User: The target is the siderophore-iron reductase FhuF from Pseudomonadales: MLSRVYTGPLEGIAPVRVPVPTDCETLCASDLLDPQTLTSLLNRFGGSYPGGDRRAVASLWSKWHLSNVLAHGLAANLLLERELPLALEETRIELSPEGYTVGLCLQNEGILLTSGNAQQRFERIIDRHLEPLIRALSDWSGAAPRVFWSNAGNYFEYFAQALQTHPLALAHTNAPALEILETRVLANGKRNPLYKPVRYQPMANGAQRVRQLCCLRYLLPTVQYCENCPLTCLKSNKKPASH
The starting design is a 73-residue minibinder: QRFFSLRELYNIMFHHIIIAGGSSEEDKEEMRELLRKLRKMSEEEQQKYLKENPEELQELYNRMMFGSEEEQQ

The predicted pose of the binder on its target:
């Protein structure tokens, strides 16, 4: 059932494993809410970036993890009308030796979505995975939560657009995800942390997709700005080099 | 000796496409060609290749993850 989504824009991602495997290291995602466990993991991951700023280490780790969560979660949600068991306590993370997320391991393939508005449709992903994990990452690193929400928003928007080109997509398959991205205020009255995470600006060779907030990767040793970083795109009025 | 799984190589490539950063287009194309080659193999052939080429995979991993800065000094 889930195997049908791993083509087109998801070709190449490591598919979700069901049931949880025994041939690789896994970690229950809710264990990352324990500060000692999170410290152990992020120190392990940060070992690849000696002297790296904690904010940048946490942000980069979250890019590996959140891209996985959102790729699988949005694909099942939008293409199959299925809610994957993606609350933190329901999700195991397959880890590399360096501690970044390789893939996700779930107990089951989820259930059909019940009727609901766009916000309810993604509640399990947003409120029960992203929000508590981002809070823990922010607390550990000292980076503002908006750094991690911007990472999540970047992938939410990317997959919302990419999945509309999937062979299983119908005319309005991505509409619920686009609605989230265009909603400034949530039903509870709070600002939506996923509101308009990117913009598209004209360039000499077509439109460039630019993040609203920097992911901080430039603070790591040996790492440059990302190609869609707002710090380089917003500050430059120079024409691109013609080489 | 660090060994890589096929799932990990796919995840590395996927990460660099989606995150749009850190590696040269030449390194991305090299990983892409490797994945195409592996996709044509049986599971046994894939596991054999991964076990027999750990140093080459480590070098490509290092370039993908950390760039060529060690070579550019």
């Amino acid at each position: 059932m889930l195997s049908r989504v791993y083509t087109g824009p998801l070709e190449g991602i490591a598919p979700v494993r069901v049931p949880v495997p025994t041939d690789c290291e896994t970690l229950c995602a809710s264990d990352l809410l324990d500060p000692q466990t999170l410290t152990s993991l992020l120190n392990r991951f940060g070992g690849s970036y000696p002297g790296g700023d904690r904010r940048a280490v946490a942000s980069l780790w979250s890019k590996w993890h959140l891209s996985n969560v959102l790729a699988h979660g949005l694909a099942a949600n939008l293409l199959l009308e299925r809610e994957l068991p993606l609350a933190l306590e329901e999700t195991r993370i397959e880890l590399s030796p360096e501690g970044y997320t390789v893939g996700l391991c779930l107990q089951n393939e989820g259930i059909l979505l019940t009727s609901g508005n766009a916000q309810q449709r993604f509640e399990r992903i947003i409120d029960r995975h992203l929000e508590p994990l981002i809070r823990a990452l922010s607390d550990w690193s000292g980076a503002a939560p908006r750094v991690f929400w911007s990472n999540a928003g970047n992938y939410f928007e990317y997959f919302a657009q990419a999945l509309q080109t999937h062979p299983l997509a119908l005319a309005h398959t991505n509409a619920p995800a686009l609605e989230i991205l265009e909603t400034r205020v949530l039903a509870n009255g709070k600002r939506n942390p996923l509101y308009k995470p990117v913009r598209y600006q004209p360039m000499a060779n077509g439109a460039q997709r630019v993040r609203q907030l920097c992911c901080l990767r430039y603070l790591l040793p040996t790492v440059q700005y990302c190609e869609n970083c707002p710090l380089t795109c917003l500050k430059s009025n120079k024409k691109p080099a013609s080489h | 000796q660090r060994f890589f799984s096929l799932r990990e190589l796919y995840n590395i490539m996927f990460h660099h496409i989606i995150i749009a950063g850190g590696s040269s287009e030449e390194d991305k194309e090299e990983m892409r060609e490797l994945l195409r080659k592996l996709r044509k193999m049986s599971e046994e052939e894939q596991q054999k290749y991964l076990k027999e080429n750990p140093e080459e995979l480590q070098e490509l991993y290092n370039r993908m993850m950390f760039g060529s800065e060690e070579e550019q000094q």
How does it sit?

Model: Every structure and binding outcome here is computed, with nothing measured in an assay. The binder's first helix makes most of the contacts. Its Arg7 pairs with target Glu94, Glu8 hydrogen-bonds to target Tyr100, and Asn11 and His15 lie against target Trp64. Further along, Phe14 and Ile18 meet a hydrophobic patch around target Phe159. Outside that helix, binder Arg2 pairs with target Glu98, and the fourth helix adds nonpolar contacts.

User: Each round is compared with the parent, the best design so far. How does I18L/M65F bind?

Model: More weakly, by prediction. In the first helix, Ile18 touches target Tyr155, Tyr158 and Phe159, while Leu18 loses Tyr155. In the fourth, Phe65 meets target Trp64 just as methionine does. Isoleucine's branching may fit the aromatic patch better, but either swap could be responsible.

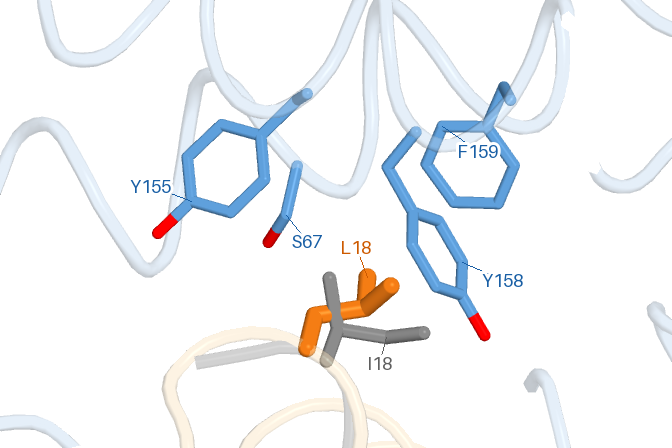
I18L near target Tyr155, Tyr158 and Phe159, with the old side chain gray, the new one orange and target residues blue. In every panel, a dashed line is a polar contact in that particular model; only those that persist from model to model count as bonds in the text.

User: Does E8M bind less or more avidly?

Model: Far less avidly, as modelled. Glu8 hydrogen-bonds to target Tyr100 and rests against it and Val102, whereas Met8 finds no lasting contact, and the binder shifts. Glutamate seems to help position the helix, despite the like charge of target Glu98 nearby.

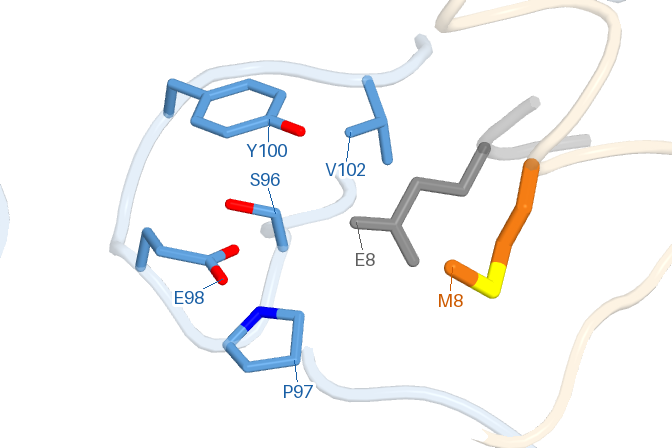
E8M near target Glu98, Tyr100 and Val102.

User: Would R2N/E69H count as affinity-maturing?

Model: No, predicted affinity erodes sharply, and the binder has no reliable placement. In the parent, loop residue Arg2 lies against target Pro97 and salt-bridges to Glu98, while binder Glu69 has no stable contact. Losing arginine's charge is the likelier cause, though that is an inference.

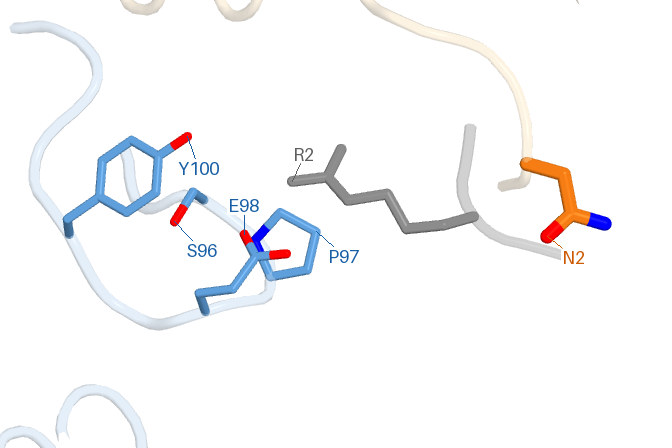
R2N near target Pro97 and Glu98.

User: What is the effect of Y10M/G21E?

Model: Positive, in the prediction, so this becomes the parent. Met10 keeps tyrosine's contact with target Gly12 and adds Ala14. In the loop after the first helix, Gly21 only grazes target Arg217, but Glu21 forms salt bridges with Lys63 and Arg217 and hydrogen-bonds to Tyr155. An acid suits that basic site, although the swaps share the credit.

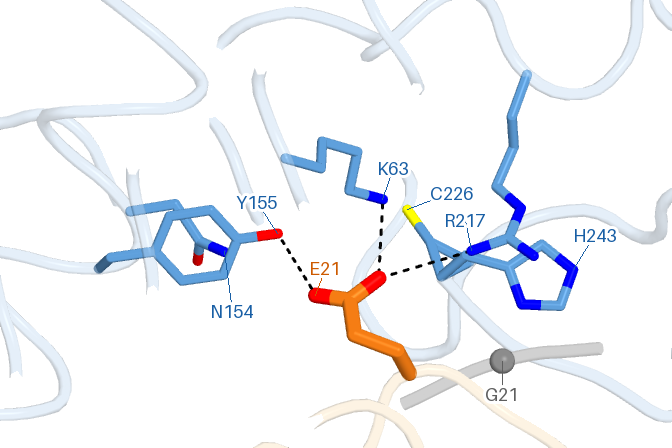
G21E near target Lys63, Tyr155 and Arg217.

User: How does E8L/I19M compare with the new parent?

Model: It is predicted to bind far more weakly. Leu8 touches target Val102 but gives up the hydrogen bond to Tyr100. At the helix's far end, Met19 keeps target Tyr155 and loses isoleucine's contacts with Tyr158 and Phe159. Both losses may matter.

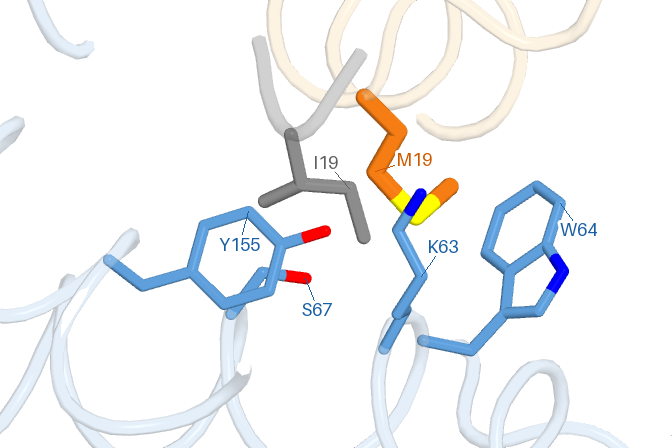
I19M near target Lys63, Trp64 and Tyr155, with the old binder laid onto the new pose.

User: Is R2H/H15K a less or more avid binder?

Model: Much less avid, computationally. His2 only brushes target Pro97 and loses the Glu98 salt bridge. Lys15 keeps histidine's contact with target Trp64 but not Lys63. A positive charge beside that lysine may be unwelcome, adding to the loss of arginine.

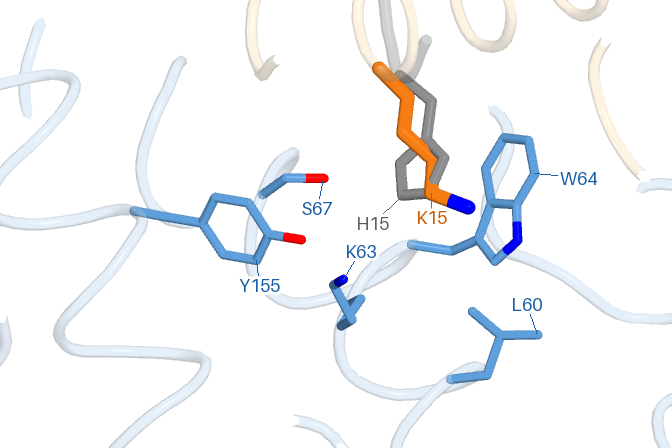
H15K near target Lys63 and Trp64.

User: Does M10S/M13I mature affinity?

Model: No, modelled affinity falls. Ser10 trades methionine's nonpolar contacts with target Gly12 and Ala14 for a hydrogen bond to the Gly12 backbone, and the binder shifts. Its helix neighbor at 13 has no lasting target contact either way, so serine's smaller surface is the more visible suspect.

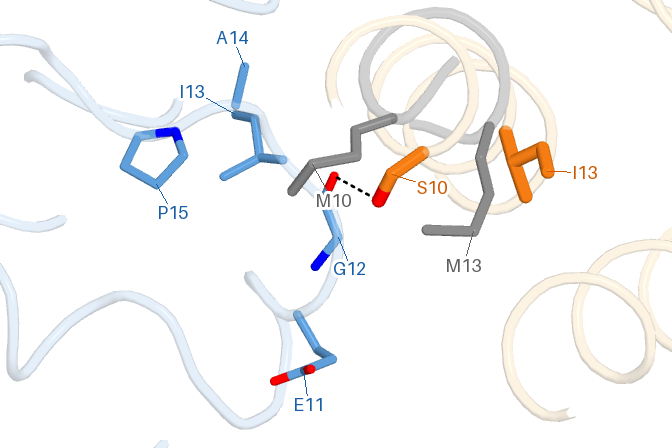
M10S/M13I near target Gly12, Ile13 and Ala14.

User: What does M10I/M65Y do to binding?

Model: Negative, as predicted. The binder adopts a different pose: Ile10 leaves target Gly12 and Ala14 and just grazes Leu231, while residue 65 leaves Trp64 and hydrogen-bonds through its backbone to Arg217. With so much rearranged, the contacts cannot single out either swap.

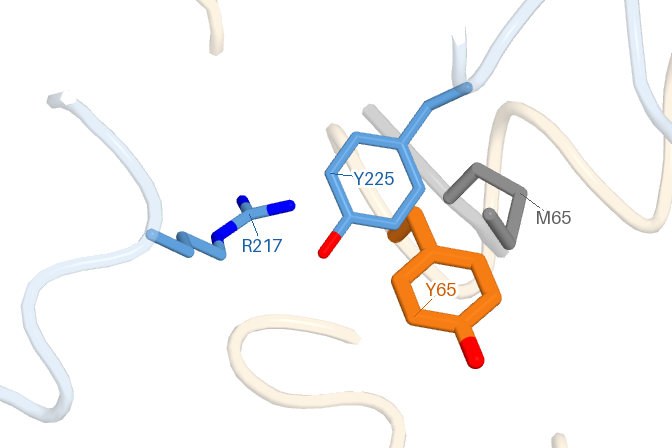
M65Y near target Arg217 and Tyr225, with the old binder laid onto the new pose.

User: Describe how K40G/E71D binds.

Model: About as the parent does, by prediction, so the parent stays. Position 40, in the second helix, has no stable target contact before or after. In the tail, Glu71 hydrogen-bonds to target Gln224, which the shorter aspartate hardly reaches. That bond appears dispensable.

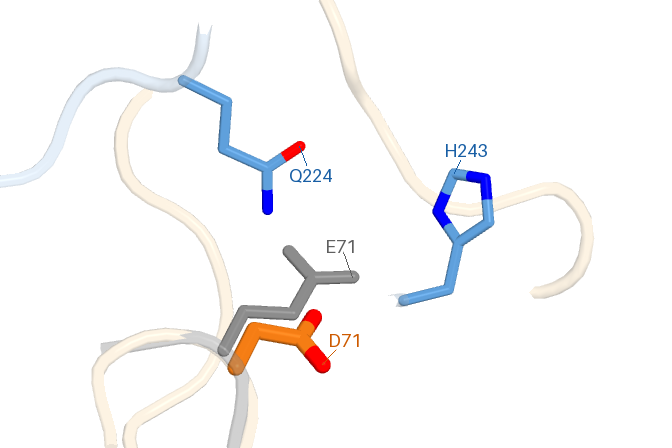
E71D near target Gln224 and His243.

User: Less or more avidly for E8F/Q72H?

Model: Far less avidly, in the model. Phe8 lies against target Ser96, Tyr100 and Val102 but lacks glutamate's hydrogen bond, and binder Arg2 loses Pro97 and Glu98. In the tail, His72 drops only a faint contact with target Thr222. The ring probably disturbs the fit around position 8.

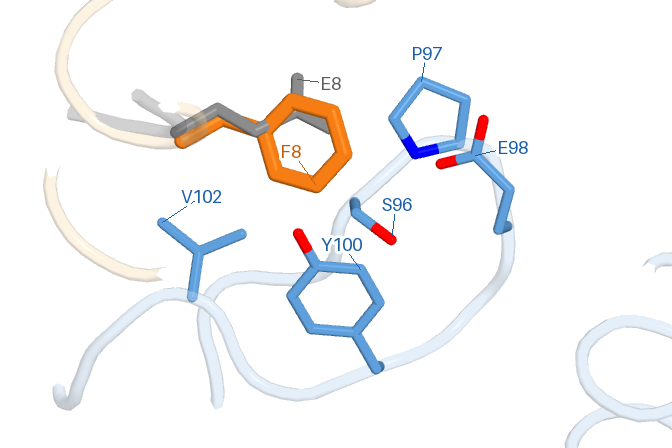
E8F near target Ser96, Tyr100 and Val102.

User: Is E21W an affinity-maturing change?

Model: No, it lowers predicted affinity. Tryptophan rests against target Leu60, Lys63 and Trp64, but the salt bridges to Lys63 and Arg217 and the hydrogen bond to Tyr155 go, and the binder shifts. Added bulk apparently cannot replace the charge.

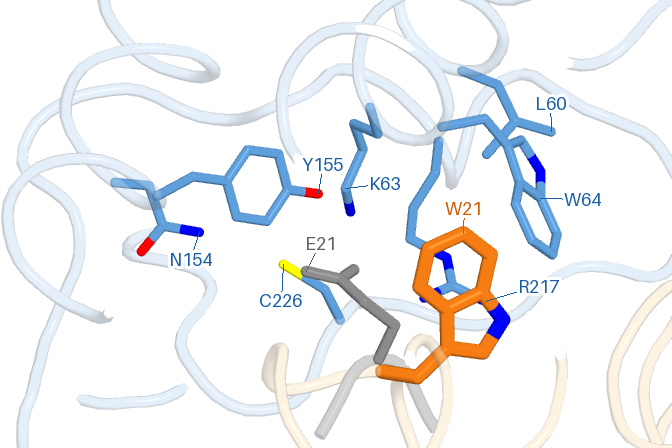
E21W near target Leu60, Lys63, Trp64 and Arg217.

User: And the effect of R2S/E8D?

Model: Negative, and strongly so in the prediction. Ser2 loses target Pro97 and Glu98, Asp8 loses Tyr100, and the binder moves. Aspartate keeps the charge but may be too short, though the missing arginine confounds that reading.

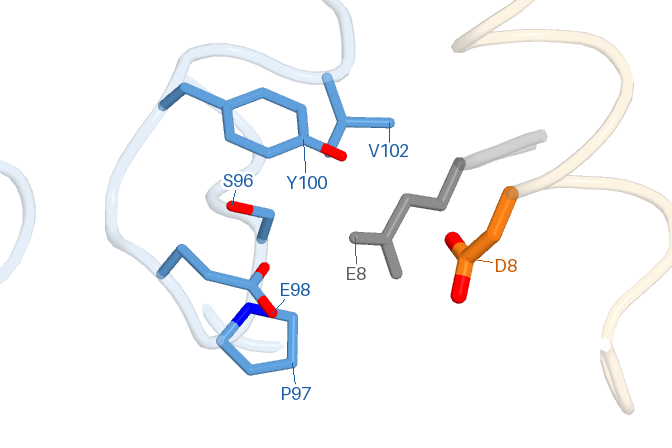
E8D near target Glu98, Tyr100 and Val102.

User: How does M10K/E21A bind beside the parent?

Model: Far more weakly, as computed. Lys10 scarcely meets target Gly12 and loses Ala14. Ala21 only skims target Arg217, with glutamate's salt bridges gone. Binder Glu25 also comes near target Glu227, which may add repulsion.

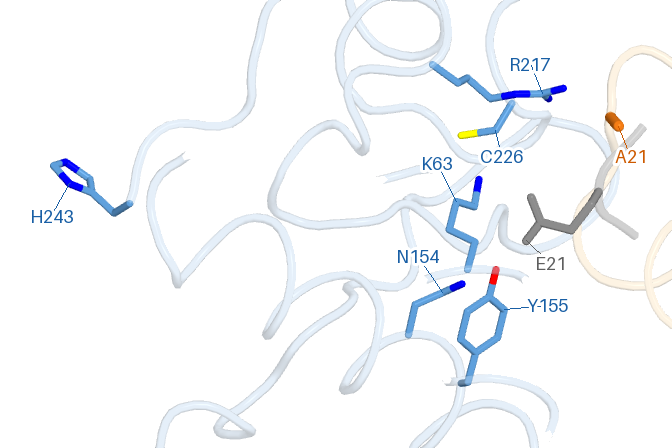
E21A near target Lys63, Tyr155 and Arg217.

User: Does A20G/K28R bind less or more avidly?

Model: More avidly, by prediction, and both swaps carry forward. Loop residue Ala20 only brushes target Glu227, whereas Gly20 makes a backbone-to-backbone hydrogen bond with it. In the second helix, Arg28 loses lysine's salt bridge to that same glutamate. Glycine's flexibility may let the loop settle, but neither swap is tested alone.

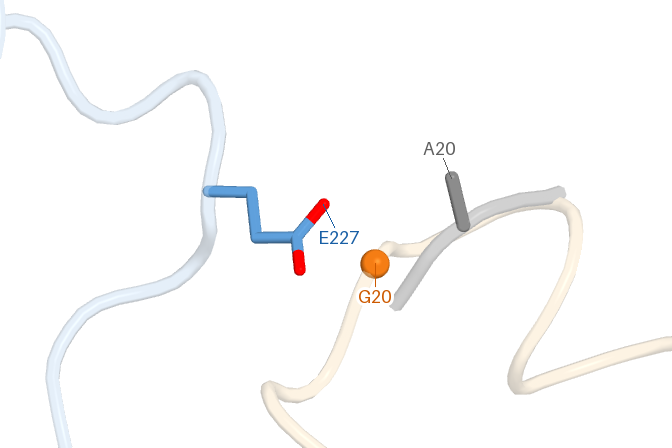
A20G near target Glu227.

User: Would E21D mature affinity?

Model: No, predicted affinity stays about flat, and the parent keeps glutamate. Aspartate retains the salt bridges to target Lys63 and Arg217. Here charge seems to matter more than length.

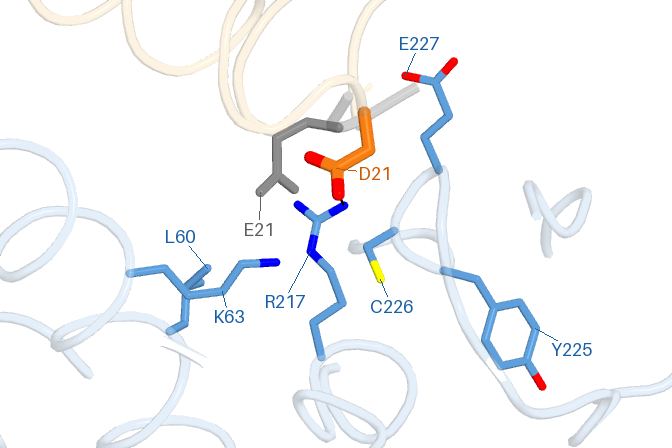
E21D near target Lys63 and Arg217.

User: What is N11A's effect?

Model: Positive, as modelled, making it the parent. Asn11 hydrogen-bonds to target Asn68 and the Thr101 backbone and touches Trp64 and Val102. Ala11 keeps only Val102, so the contacts do not explain the gain. Alanine may stabilize the helix or avoid the cost of burying a polar group.

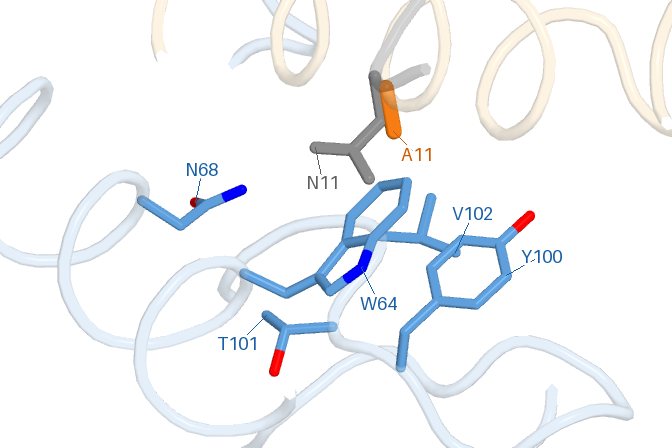
N11A near target Trp64, Asn68, Thr101 and Val102.

User: How does F14A/E21Q bind?

Model: Far more weakly, in the prediction. Ala14 keeps target Ile13 and picks up Gly12, but loses the ring's contacts with Leu10 and Phe159, and the binder shifts. Glu21, which in this parent lies against target Cys226 without its earlier salt bridges, gives way to a glutamine that hydrogen-bonds to Lys63 and touches Arg217. Losing the ring plausibly hurts, though the lost charge may too.

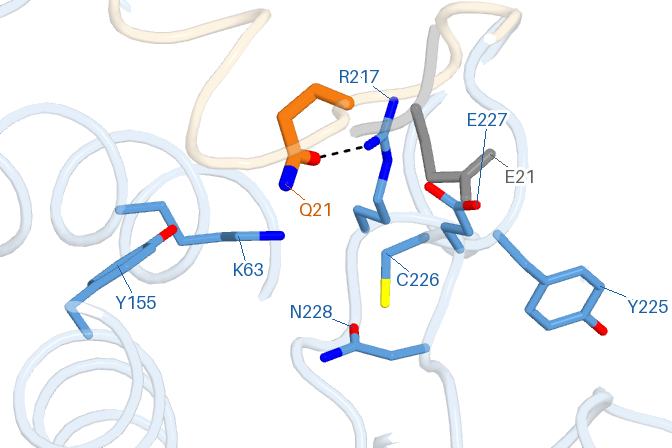
E21Q near target Lys63, Arg217 and Cys226.

User: Which design is best overall?

Model: The one carrying Y10M/N11A/A20G/G21E/K28R, predicted to bind far better than the start, with a confidently modelled interface: QRFFSLRELMAIMFHHIIIGEGSSEEDREEMRELLRKLRKMSEEEQQKYLKENPEELQELYNRMMFGSEEEQQ

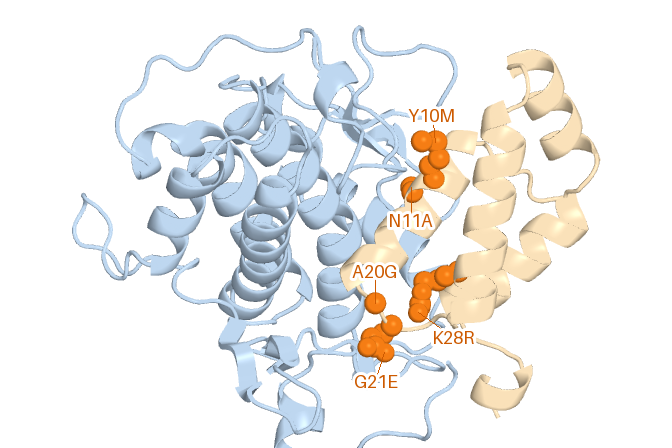
The final complex, with the target pale blue, the binder pale orange and side chains that differ from the start as orange spheres.

User: What does this target want from a binder?

Model: The predictions favor a helix with Phe14 and Ile18 on the hydrophobic patch around target Phe159, His15 and Ile19 beside target Lys63, and Met10 over target Gly12, though these positions are only tested in paired swaps. Binder Arg7 and Arg39 pair with target Glu94 and Glu11, and binder Tyr61, Met65 and Phe66 add nonpolar support, without their separate worth being established.

Single swaps favor a small alanine at binder position 11, glutamate at 8 and an acid of either length at 21. The reasons are less certain, since the final model shows neither Glu8's hydrogen bond nor Glu21's salt bridges. Arginine at 2, facing target Glu98, and glycine at 20 also appear favored.

The predictions argue against hydrophobic or shorter replacements at 8, uncharged residues at 21, replacing Arg2 and shrinking Phe14.